# Residue replacements in a nanobody against an InsH transposase domain

The target is a bacterial transposase InsH N-terminal domain-containing protein.

Target sequence: MRPPTWNPPIKLSGQEQIVAKRIRKAKLFLFLREIRHELFDEQFQQELTNLLFKDSTMGKCPVAPAQIALAIILQAYTGVSDDEVIEAMVMDRRWQLVLDCLDCEQAPFGKGTLVRFRAALIAGGGDQRLIEQTIEQAEQLQGYNARSLKPFPKI

Starting nanobody, numbered sequentially along the chain: QVQLVESGGGSVQAGGSLRLSCAASGYISDIESIAWFRQAPGKGDERVAVIKVDDGSTNYADSVKGRFTISQDNAKNTVYLQMNSLKPEDTALYYCASRLKYDDYYLFTNWGQGTQVTVSS

Computed backbone of the complex, before any changes:
């Protein structure tokens, strides 16, 4: 089965507004929350699906590739381990804000899924596309300094 | 703090035009930019156009470039979306949102209720 398209809301909930106001220095989380809709448009999500997942690769895939890709972007810029990514998705409201999981008691995906997806992304050349598109969005968003985004290290 | 009210929606045949209005009230001096978004049935939300209030610079989704124009009337505290050459796929709930000048936020935080646009073939 093909993975779902990721359609998180653009409009901030009341809970999301509370979390966003508490973020004073970690502007990366506010930036990614703002641009996730622009970063993962329908065409790019289709390309991720076509390049990274075959219809039978994961059987029934419950997780959108775009959500995993955004977690990898966060991991690259924060420098945390795979285990720390999984923990952050349930313990860190900043990660939950970006990944649309403020209500989640369990991580949307596990470490095995993260590792397999990263390998598929690299094999398909998608890691460069993620870097290029993220930097492009930062350049378009006035008030965010694109030079604060480091080159995406090897995933 | 900032309230936004949309108007100007309605039904029109393909090829027609509509002009949407987004009237701002409250602490309007705090607004950095206003954007129009749309939500079509069965599709994700789309950011259609953005205008920065202070310098008038604009940005458009590729799907509307050349057909839609965002503009502002600062005397009326109103932002307009002129929609020309409308297509059935432009049918959606259109809503505006504001982003504030405070440098700690990149996010649109004040949202209107929306106005329906229906384009019949």
């Amino acid at each position: 089965m093909r993975p779902p398209t990721w359609n998180p809301p653009i409009k901030l909930s009341g809970q999301e507004q509370i979390v966003a106001k508490r973020i004073r220095k970690a502007k990366l989380f506010l930036f990614l929350r703002e641009i996730r809709h622009e970063l993962f448009d329908e065409q790019f999500q289709q390309e991720l699906t076509n390049l990274l997942f075959k219809d039978s690769t994961m059987g029934k895939c419950p997780v959108a590739p775009a959500q995993i890709a955004l977690a990898i972007i966060l991991q690259a810029y924060t420098g945390v381990s795979d285990d720390e990514v999984i923990e952050a998705m349930v313990m860190d409201r900043r990660w939950q804000l970006v990944l649309d999981c403020l209500d989640c008691e369990q991580a949307p995906f596990g470490k095995g899924t993260l590792v397999r997806f990263r390998a598929a992304l690299i094999a398909g050349g998608g890691d460069q596309r993620l870097i290029e598109q993220t930097i492009e969005q930062a350049e378009q968003l006035q008030g965010y300094n694109a030079r604060s985004l480091k080159p995406f290290p090897k995933i | 703090q900032v309230q936004l009210v949309e108007s100007g929606g309605g039904s029109v045949q393909a090829g027609g035009s509509l002009r949407l209005s987004c009237a701002a009230s409250g602490y309007i001096s705090d607004i950095e930019s206003i954007a129009w978004f749309r939500q079509a049935p069965g599709k994700g939300d789309e950011r259609v156009a953005v205008i920065k209030v202070d310098d008038g610079s604009t940005n458009y989704a590729d799907s509307v470039k050349g057909r839609f124009t965002i503009s502002q009337d600062n005397a009326k505290n109103t932002v307009y979306l002129q929609m020309n050459s409308l297509k059935p796929e432009d049918t959606a709930l259109y809503y505006c949102a504001s982003r504030l000048k405070y440098d700690d936020y990149y996010l649109f935080t004040n949202w209107g209720q929306g106005t329906q646009v229906t384009v019949s073939s």

All structures and effects on binding described here are computed, not measured in experiments.

## Design 1

The nanobody's CDR3 receives p.Tyr105Thr and p.Leu107Ile. Tyr105 rests against target Ala20 and Lys21, and Leu107 against target Leu12, Leu30, Arg33 and Glu34. The modelled interface deteriorates, and no reliable pose emerges. Losing the aromatic ring or moving leucine's branch point could each spoil the fit.

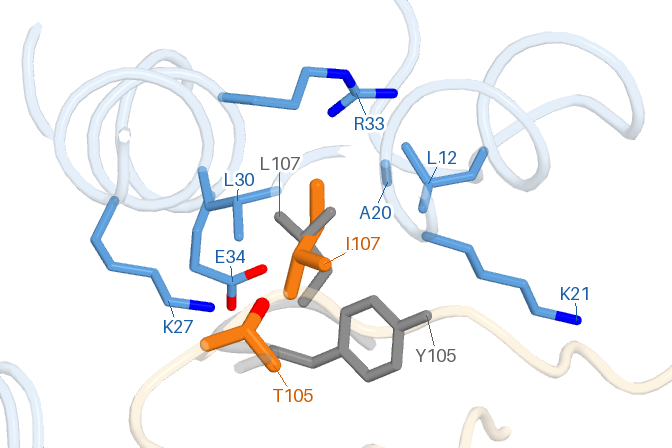
p.Tyr105Thr and p.Leu107Ile near target Ala20, Lys21 and Leu30, with old side chains gray, new ones orange and target residues blue. These views use one predicted model apiece and draw its polar contacts as dashes; the text goes by what most predictions agree on, which may be fewer bonds.

## Design 2

Alone, p.Leu107Asn puts a short amide where leucine meets target Leu12, Leu30, Arg33 and Glu34. Predicted binding is far weaker, with no dependable pose. Asparagine may give up nonpolar contact without reaching a hydrogen-bond partner.

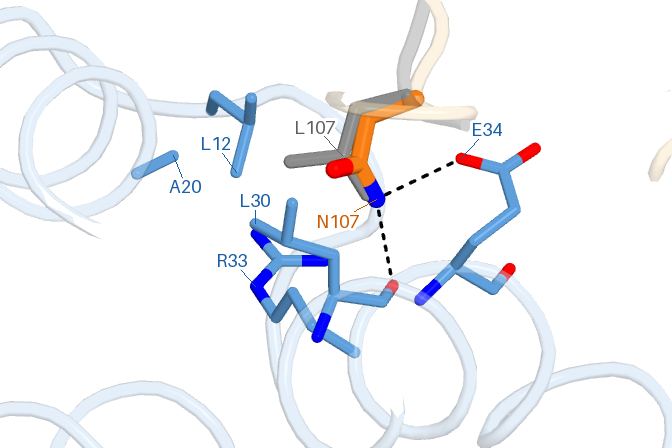
p.Leu107Asn beside target Leu12, Leu30, Arg33 and Glu34.

## Design 3

Here p.Leu107Phe and p.Phe108Leu exchange CDR3 neighbours that both touch target Glu34. The design comes out far behind in the prediction and cannot be placed confidently. The composition is unchanged, so the location of each shape apparently matters.

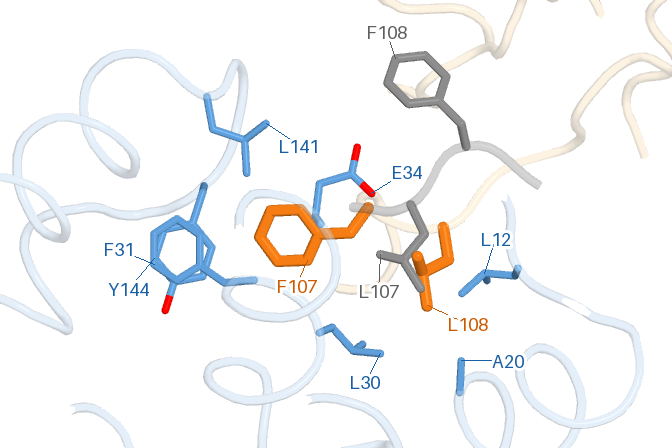
p.Leu107Phe and p.Phe108Leu near target Leu12, Leu30 and Glu34.

## Design 4

Next, p.Tyr106Arg accompanies p.Leu107Pro. The nanobody's Tyr106 lies against target Lys27, Gly143 and Tyr144, next to Leu107's site around target Leu30. The predicted effect is strongly negative and the pose uncertain. Arginine might repel Lys27, or proline might distort the loop.

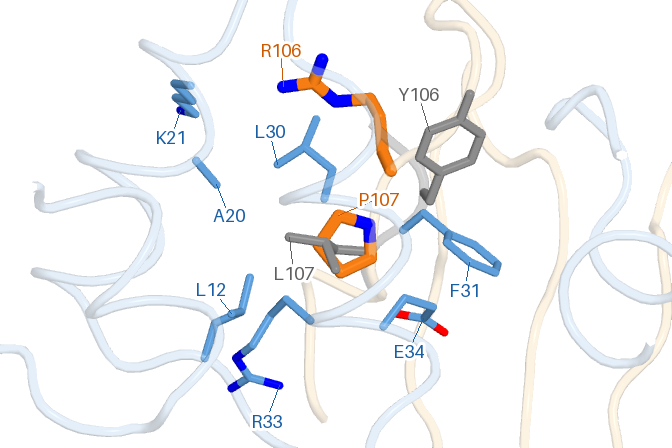
p.Tyr106Arg and p.Leu107Pro, laid onto the earlier pose, near target Leu30, Phe31 and Glu34.

## Design 5

With p.Tyr105Trp and p.Leu107Arg, larger side chains replace those touching target Ala20 and Lys21, and target Leu12, Leu30, Arg33 and Glu34, respectively. A much weaker binder is expected, and no convincing pose appears. Crowding, or a charge among leucines, could be responsible.

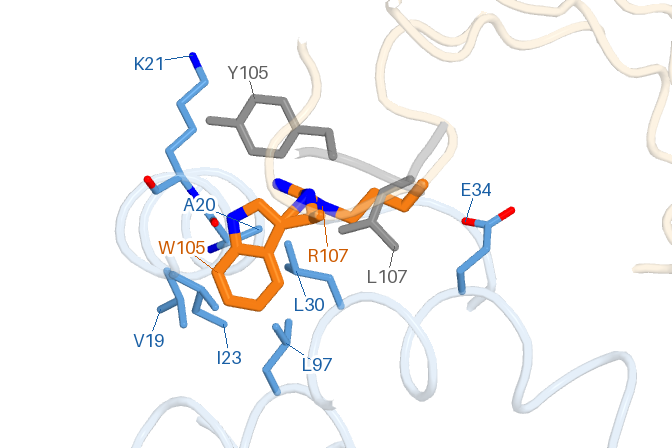
p.Tyr105Trp and p.Leu107Arg, laid onto the earlier pose, near target Ala20, Lys21 and Leu30.

## Design 6

The single replacement p.Tyr106Asp substitutes a small acid for the ring touching target Lys27, Gly143 and Tyr144. The modelled interface deteriorates sharply, leaving the pose unresolved. Any attraction to Lys27 seems insufficient to replace the ring's broad surface.

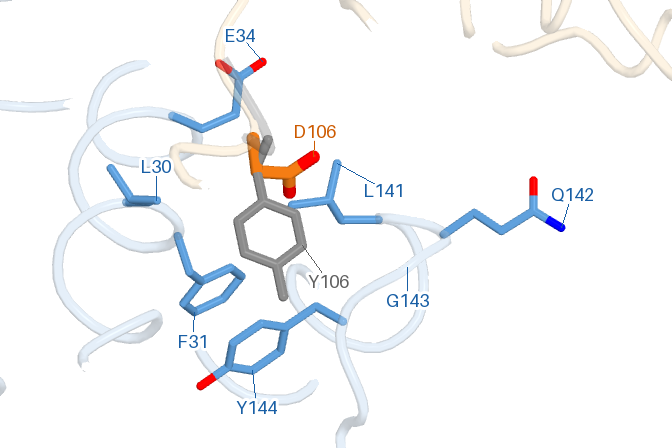
p.Tyr106Asp, laid onto the earlier pose, near target Leu30, Glu34 and Tyr144.

## Design 7

Together, p.Tyr105Glu and p.Tyr106Gln remove the rings contacting target Ala20 and Lys21, and target Lys27, Gly143 and Tyr144. This design is predicted to bind far more weakly and lacks a trustworthy pose. Flexible polar chains may cover these surfaces poorly. The starting nanobody remains the best design so far.

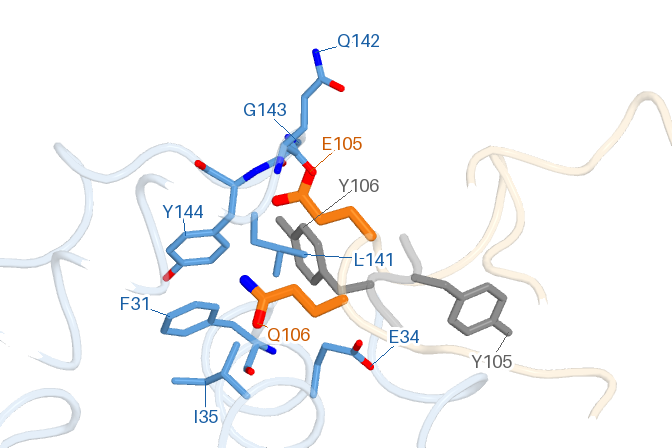
p.Tyr105Glu and p.Tyr106Gln, laid onto the earlier pose, near target Phe31, Glu34 and Tyr144.

## Design 8

In CDR3, p.Asp104Met joins p.Tyr105Thr. Asp104 forms a salt bridge with target Lys27, while Tyr105 touches target Ala20 and Lys21. The modelled interface improves, and both replacements are kept.

Met104 hydrogen-bonds to Lys27 through its backbone. Thr105 contacts Ala20 and target Leu30, which the nanobody's Leu107 no longer touches. The loop may settle more comfortably, though neither replacement can be credited alone. Threonine's acceptability here casts suspicion on isoleucine in design 1.

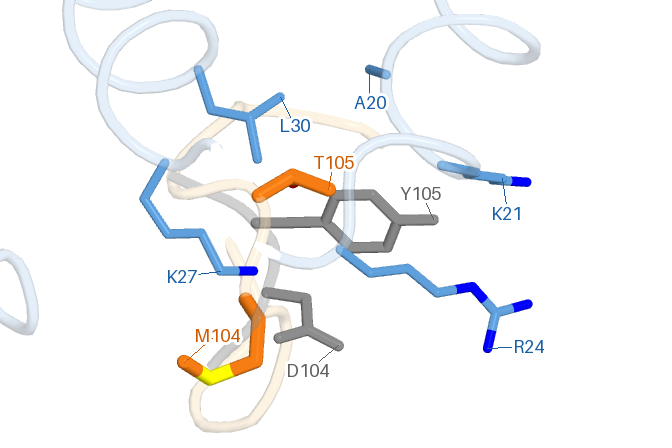
p.Asp104Met and p.Tyr105Thr beside target Ala20, Lys21, Lys27 and Leu30.

## Design 9

Now p.Phe108Leu is tested alone, at a CDR3 ring that only grazes target Leu12 and Glu34. Against design 8, the predicted effect is strongly negative, with no reliable pose. Such light contacts do not explain this; the ring may support the loop itself.

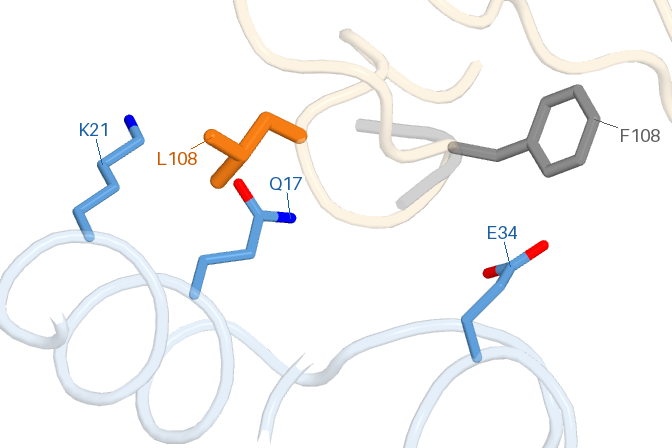
p.Phe108Leu, laid onto the earlier pose, near target Gln17, Lys21 and Glu34.

## Design 10

CDR2 receives p.Lys52Tyr and p.Asn59Leu. Lys52 hydrogen-bonds to target Gln142, whereas Asn59 has no consistent target contact. The pair comes out ahead in the prediction and is carried forward.

Tyr52 lies against Gln142, and Leu59 still has no stable partner. A ring may cover this target loop better than lysine does, but its contribution is not isolated.

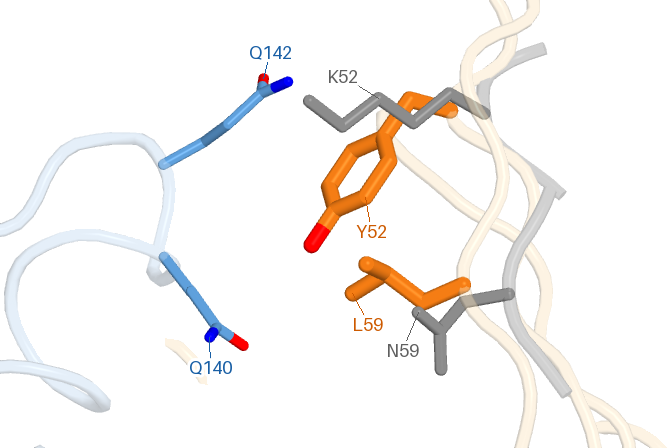
p.Lys52Tyr and p.Asn59Leu near target Gln140 and Gln142.

## Design 11

The replacement p.Leu107Gln introduces an amide where leucine now touches target Leu12, Arg33 and Glu34. The design is predicted to bind more tightly and becomes the best design so far.

Gln107 keeps contact with Leu12 and Glu34 and hydrogen-bonds to the backbone of target Leu30. Elsewhere, nanobody Leu59 reaches target Gln140, and Tyr106 reaches Glu34. Glutamine's extra carbon may allow a bond that asparagine could not make, although design 2 had different neighbouring residues.

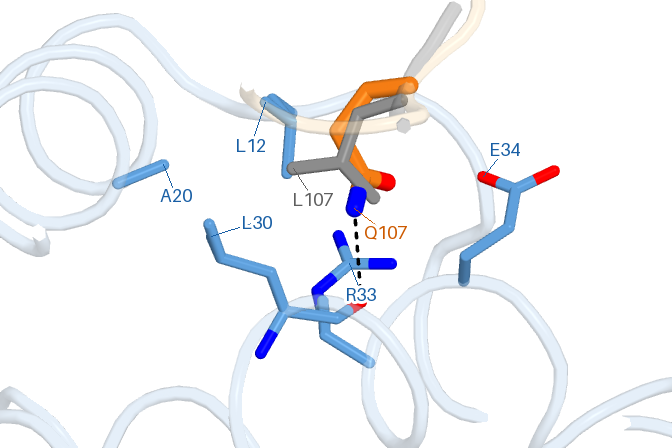
p.Leu107Gln beside target Leu12, Leu30, Arg33 and Glu34.

## Design 12

With p.Thr105Leu, a purely nonpolar side chain replaces the threonine against target Ala20 and Lys21. The result is expected to be a much weaker binder, and its placement is uncertain. Size alone is an unlikely cause, since tyrosine fitted originally; shape or the missing hydroxyl may matter.

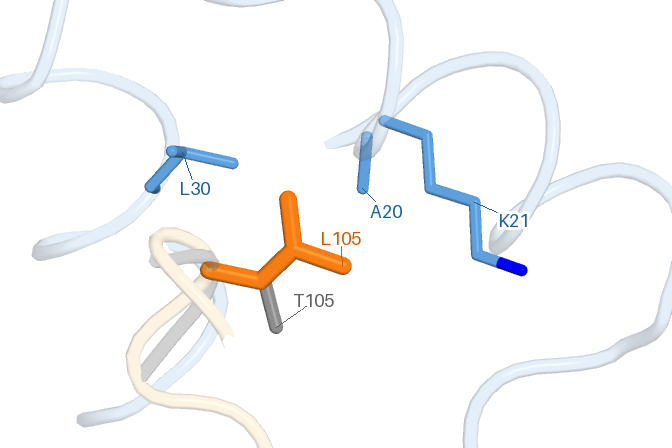
p.Thr105Leu beside target Ala20, Lys21 and Leu30.

## Design 13

Next, p.Phe108Val shrinks the CDR3 residue touching target Glu34. The design falls far behind in the prediction, without a credible pose. As with leucine, an aliphatic chain seems unable to stand in for this ring.

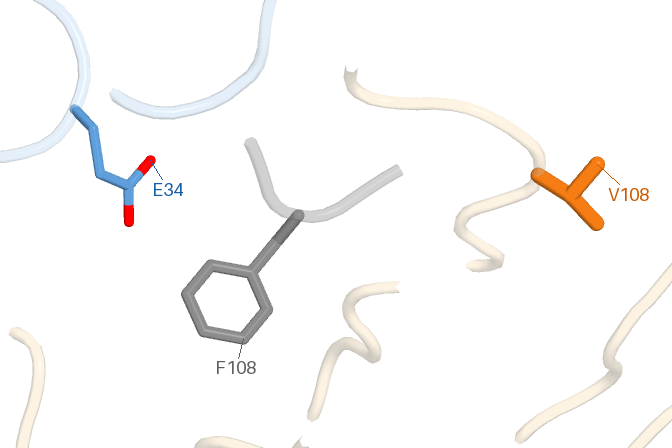
p.Phe108Val, laid onto the earlier pose, near target Glu34.

## Design 14

Two starting residues return through p.Tyr52Lys and p.Gln107Leu. Tyr52 currently touches target Gln142 and hydrogen-bonds to target Gln140's backbone; Gln107 touches target Leu12 and Glu34 and bonds to target Leu30's backbone. The predicted effect is negative, so design 11 stands.

Lys52 and Leu107 still contact the target, but both hydrogen bonds disappear, and nanobody Leu59 and Tyr106 lose contacts. A new bond from framework Asp45 to target Ile10's backbone apparently does not compensate.

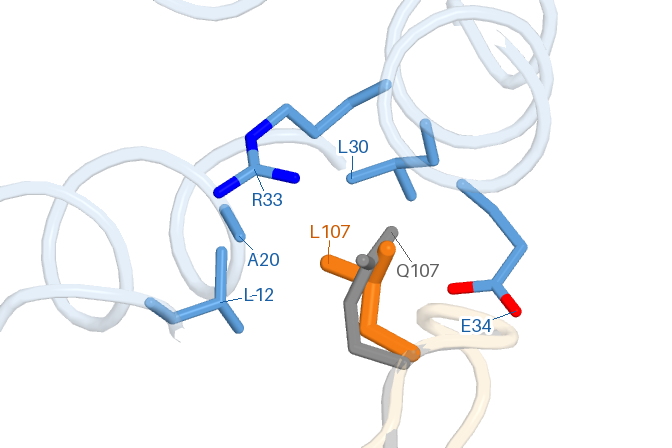
p.Gln107Leu beside target Leu12, Leu30, Arg33 and Glu34.

## Design 15

In CDR1, p.Ser33Lys puts a long, positive side chain in place of a serine with no lasting target contact. The modelled interface improves, and the replacement is retained.

Lys33 forms a salt bridge with target Glu34, probably the main benefit. Nanobody Tyr52 and Asp55 gain hydrogen bonds to target Gln142, and Thr105 reaches target Leu12. Meanwhile, Met104 loses its bond to target Lys27, and Tyr106 releases Glu34 and target Leu141.

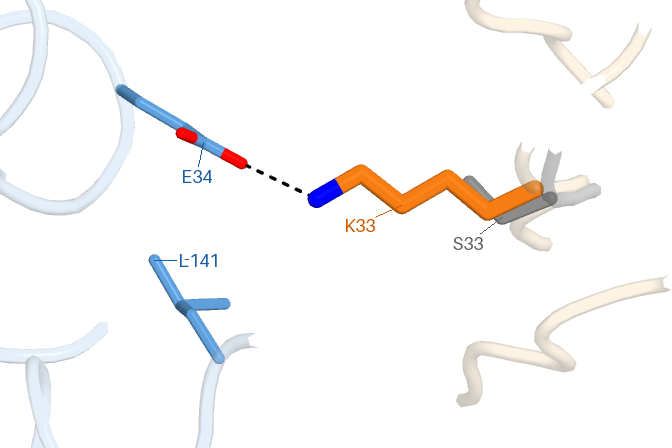
p.Ser33Lys near target Glu34 and Leu141.

## Design 16

CDR2 takes p.Tyr52Arg and p.Asp55Thr. Tyr52 lies against target Gln142 and hydrogen-bonds to its backbone, and Asp55 bonds to the same residue. Binding is predicted to be far weaker.

Arg52 only brushes Gln142 and target Gly143, and Thr55 has no persistent contact. Nanobody Ser57 loses its bond to Gln142, and Lys33 trades its salt bridge for a bond to target Leu141's backbone. Dismantling this polar network probably outweighs the contacts regained by Met104 and Tyr106.

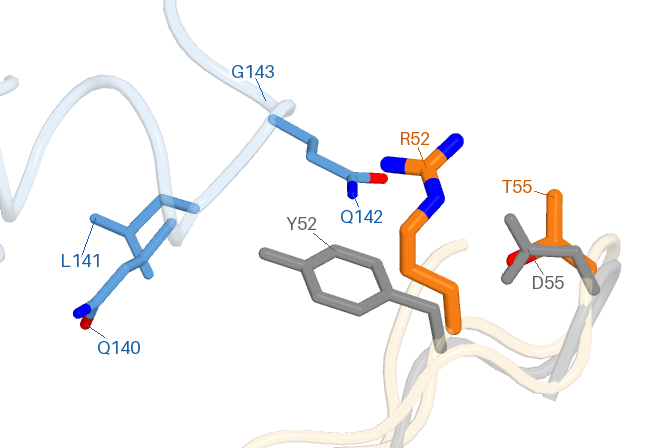
p.Tyr52Arg and p.Asp55Thr near target Gln140, Leu141, Gln142 and Gly143.

## What the predictions favor for this target

Design 15 is the best overall, with a confidently modelled interface and far stronger predicted binding than the start. It carries p.Ser33Lys, p.Lys52Tyr, p.Asn59Leu, p.Asp104Met, p.Tyr105Thr and p.Leu107Gln.

Final sequence: QVQLVESGGGSVQAGGSLRLSCAASGYISDIEKIAWFRQAPGKGDERVAVIYVDDGSTLYADSVKGRFTISQDNAKNTVYLQMNSLKPEDTALYYCASRLKYDMTYQFTNWGQGTQVTVSS

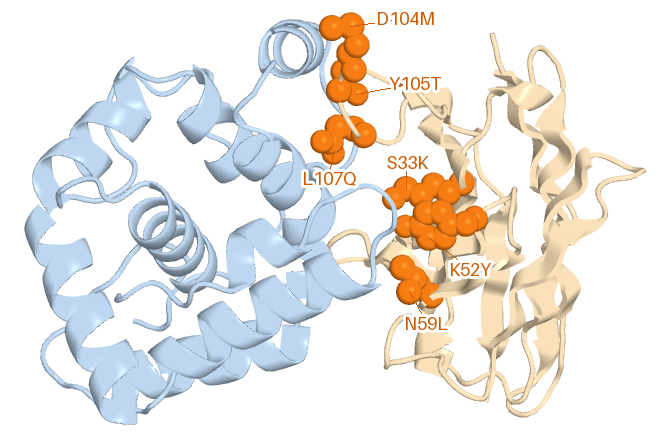
The final complex, with the target pale blue, the nanobody pale orange and side chains that differ from the start as orange spheres.

In CDR3, the predictions favor compact threonine at 105 against target Leu12, Ala20 and Lys21, tyrosine at 106 against target Lys27 and Leu30, and glutamine at 107 to reach Leu30's backbone. They also favor phenylalanine at 108 despite its scant contact, while the original salt bridge from 104 appears dispensable.

The target's acidic residues suit positive partners: nanobody Lys33 and Arg99 pair with Glu34, Arg47 with Glu38, and Lys43 with Glu42. Target Gln142 suits hydrogen-bonding side chains, supplied by Tyr52, Asp55 and Ser57, with Leu59 resting on nearby Gln140. Framework Phe37, Asp45 and Trp111 cover target Ile10, though no framework position was varied.

The predictions argue against leucine at 105, aspartate at 106, asparagine at 107, leucine or valine at 108, and combined replacements that strip the hydrogen bonds around target Gln142.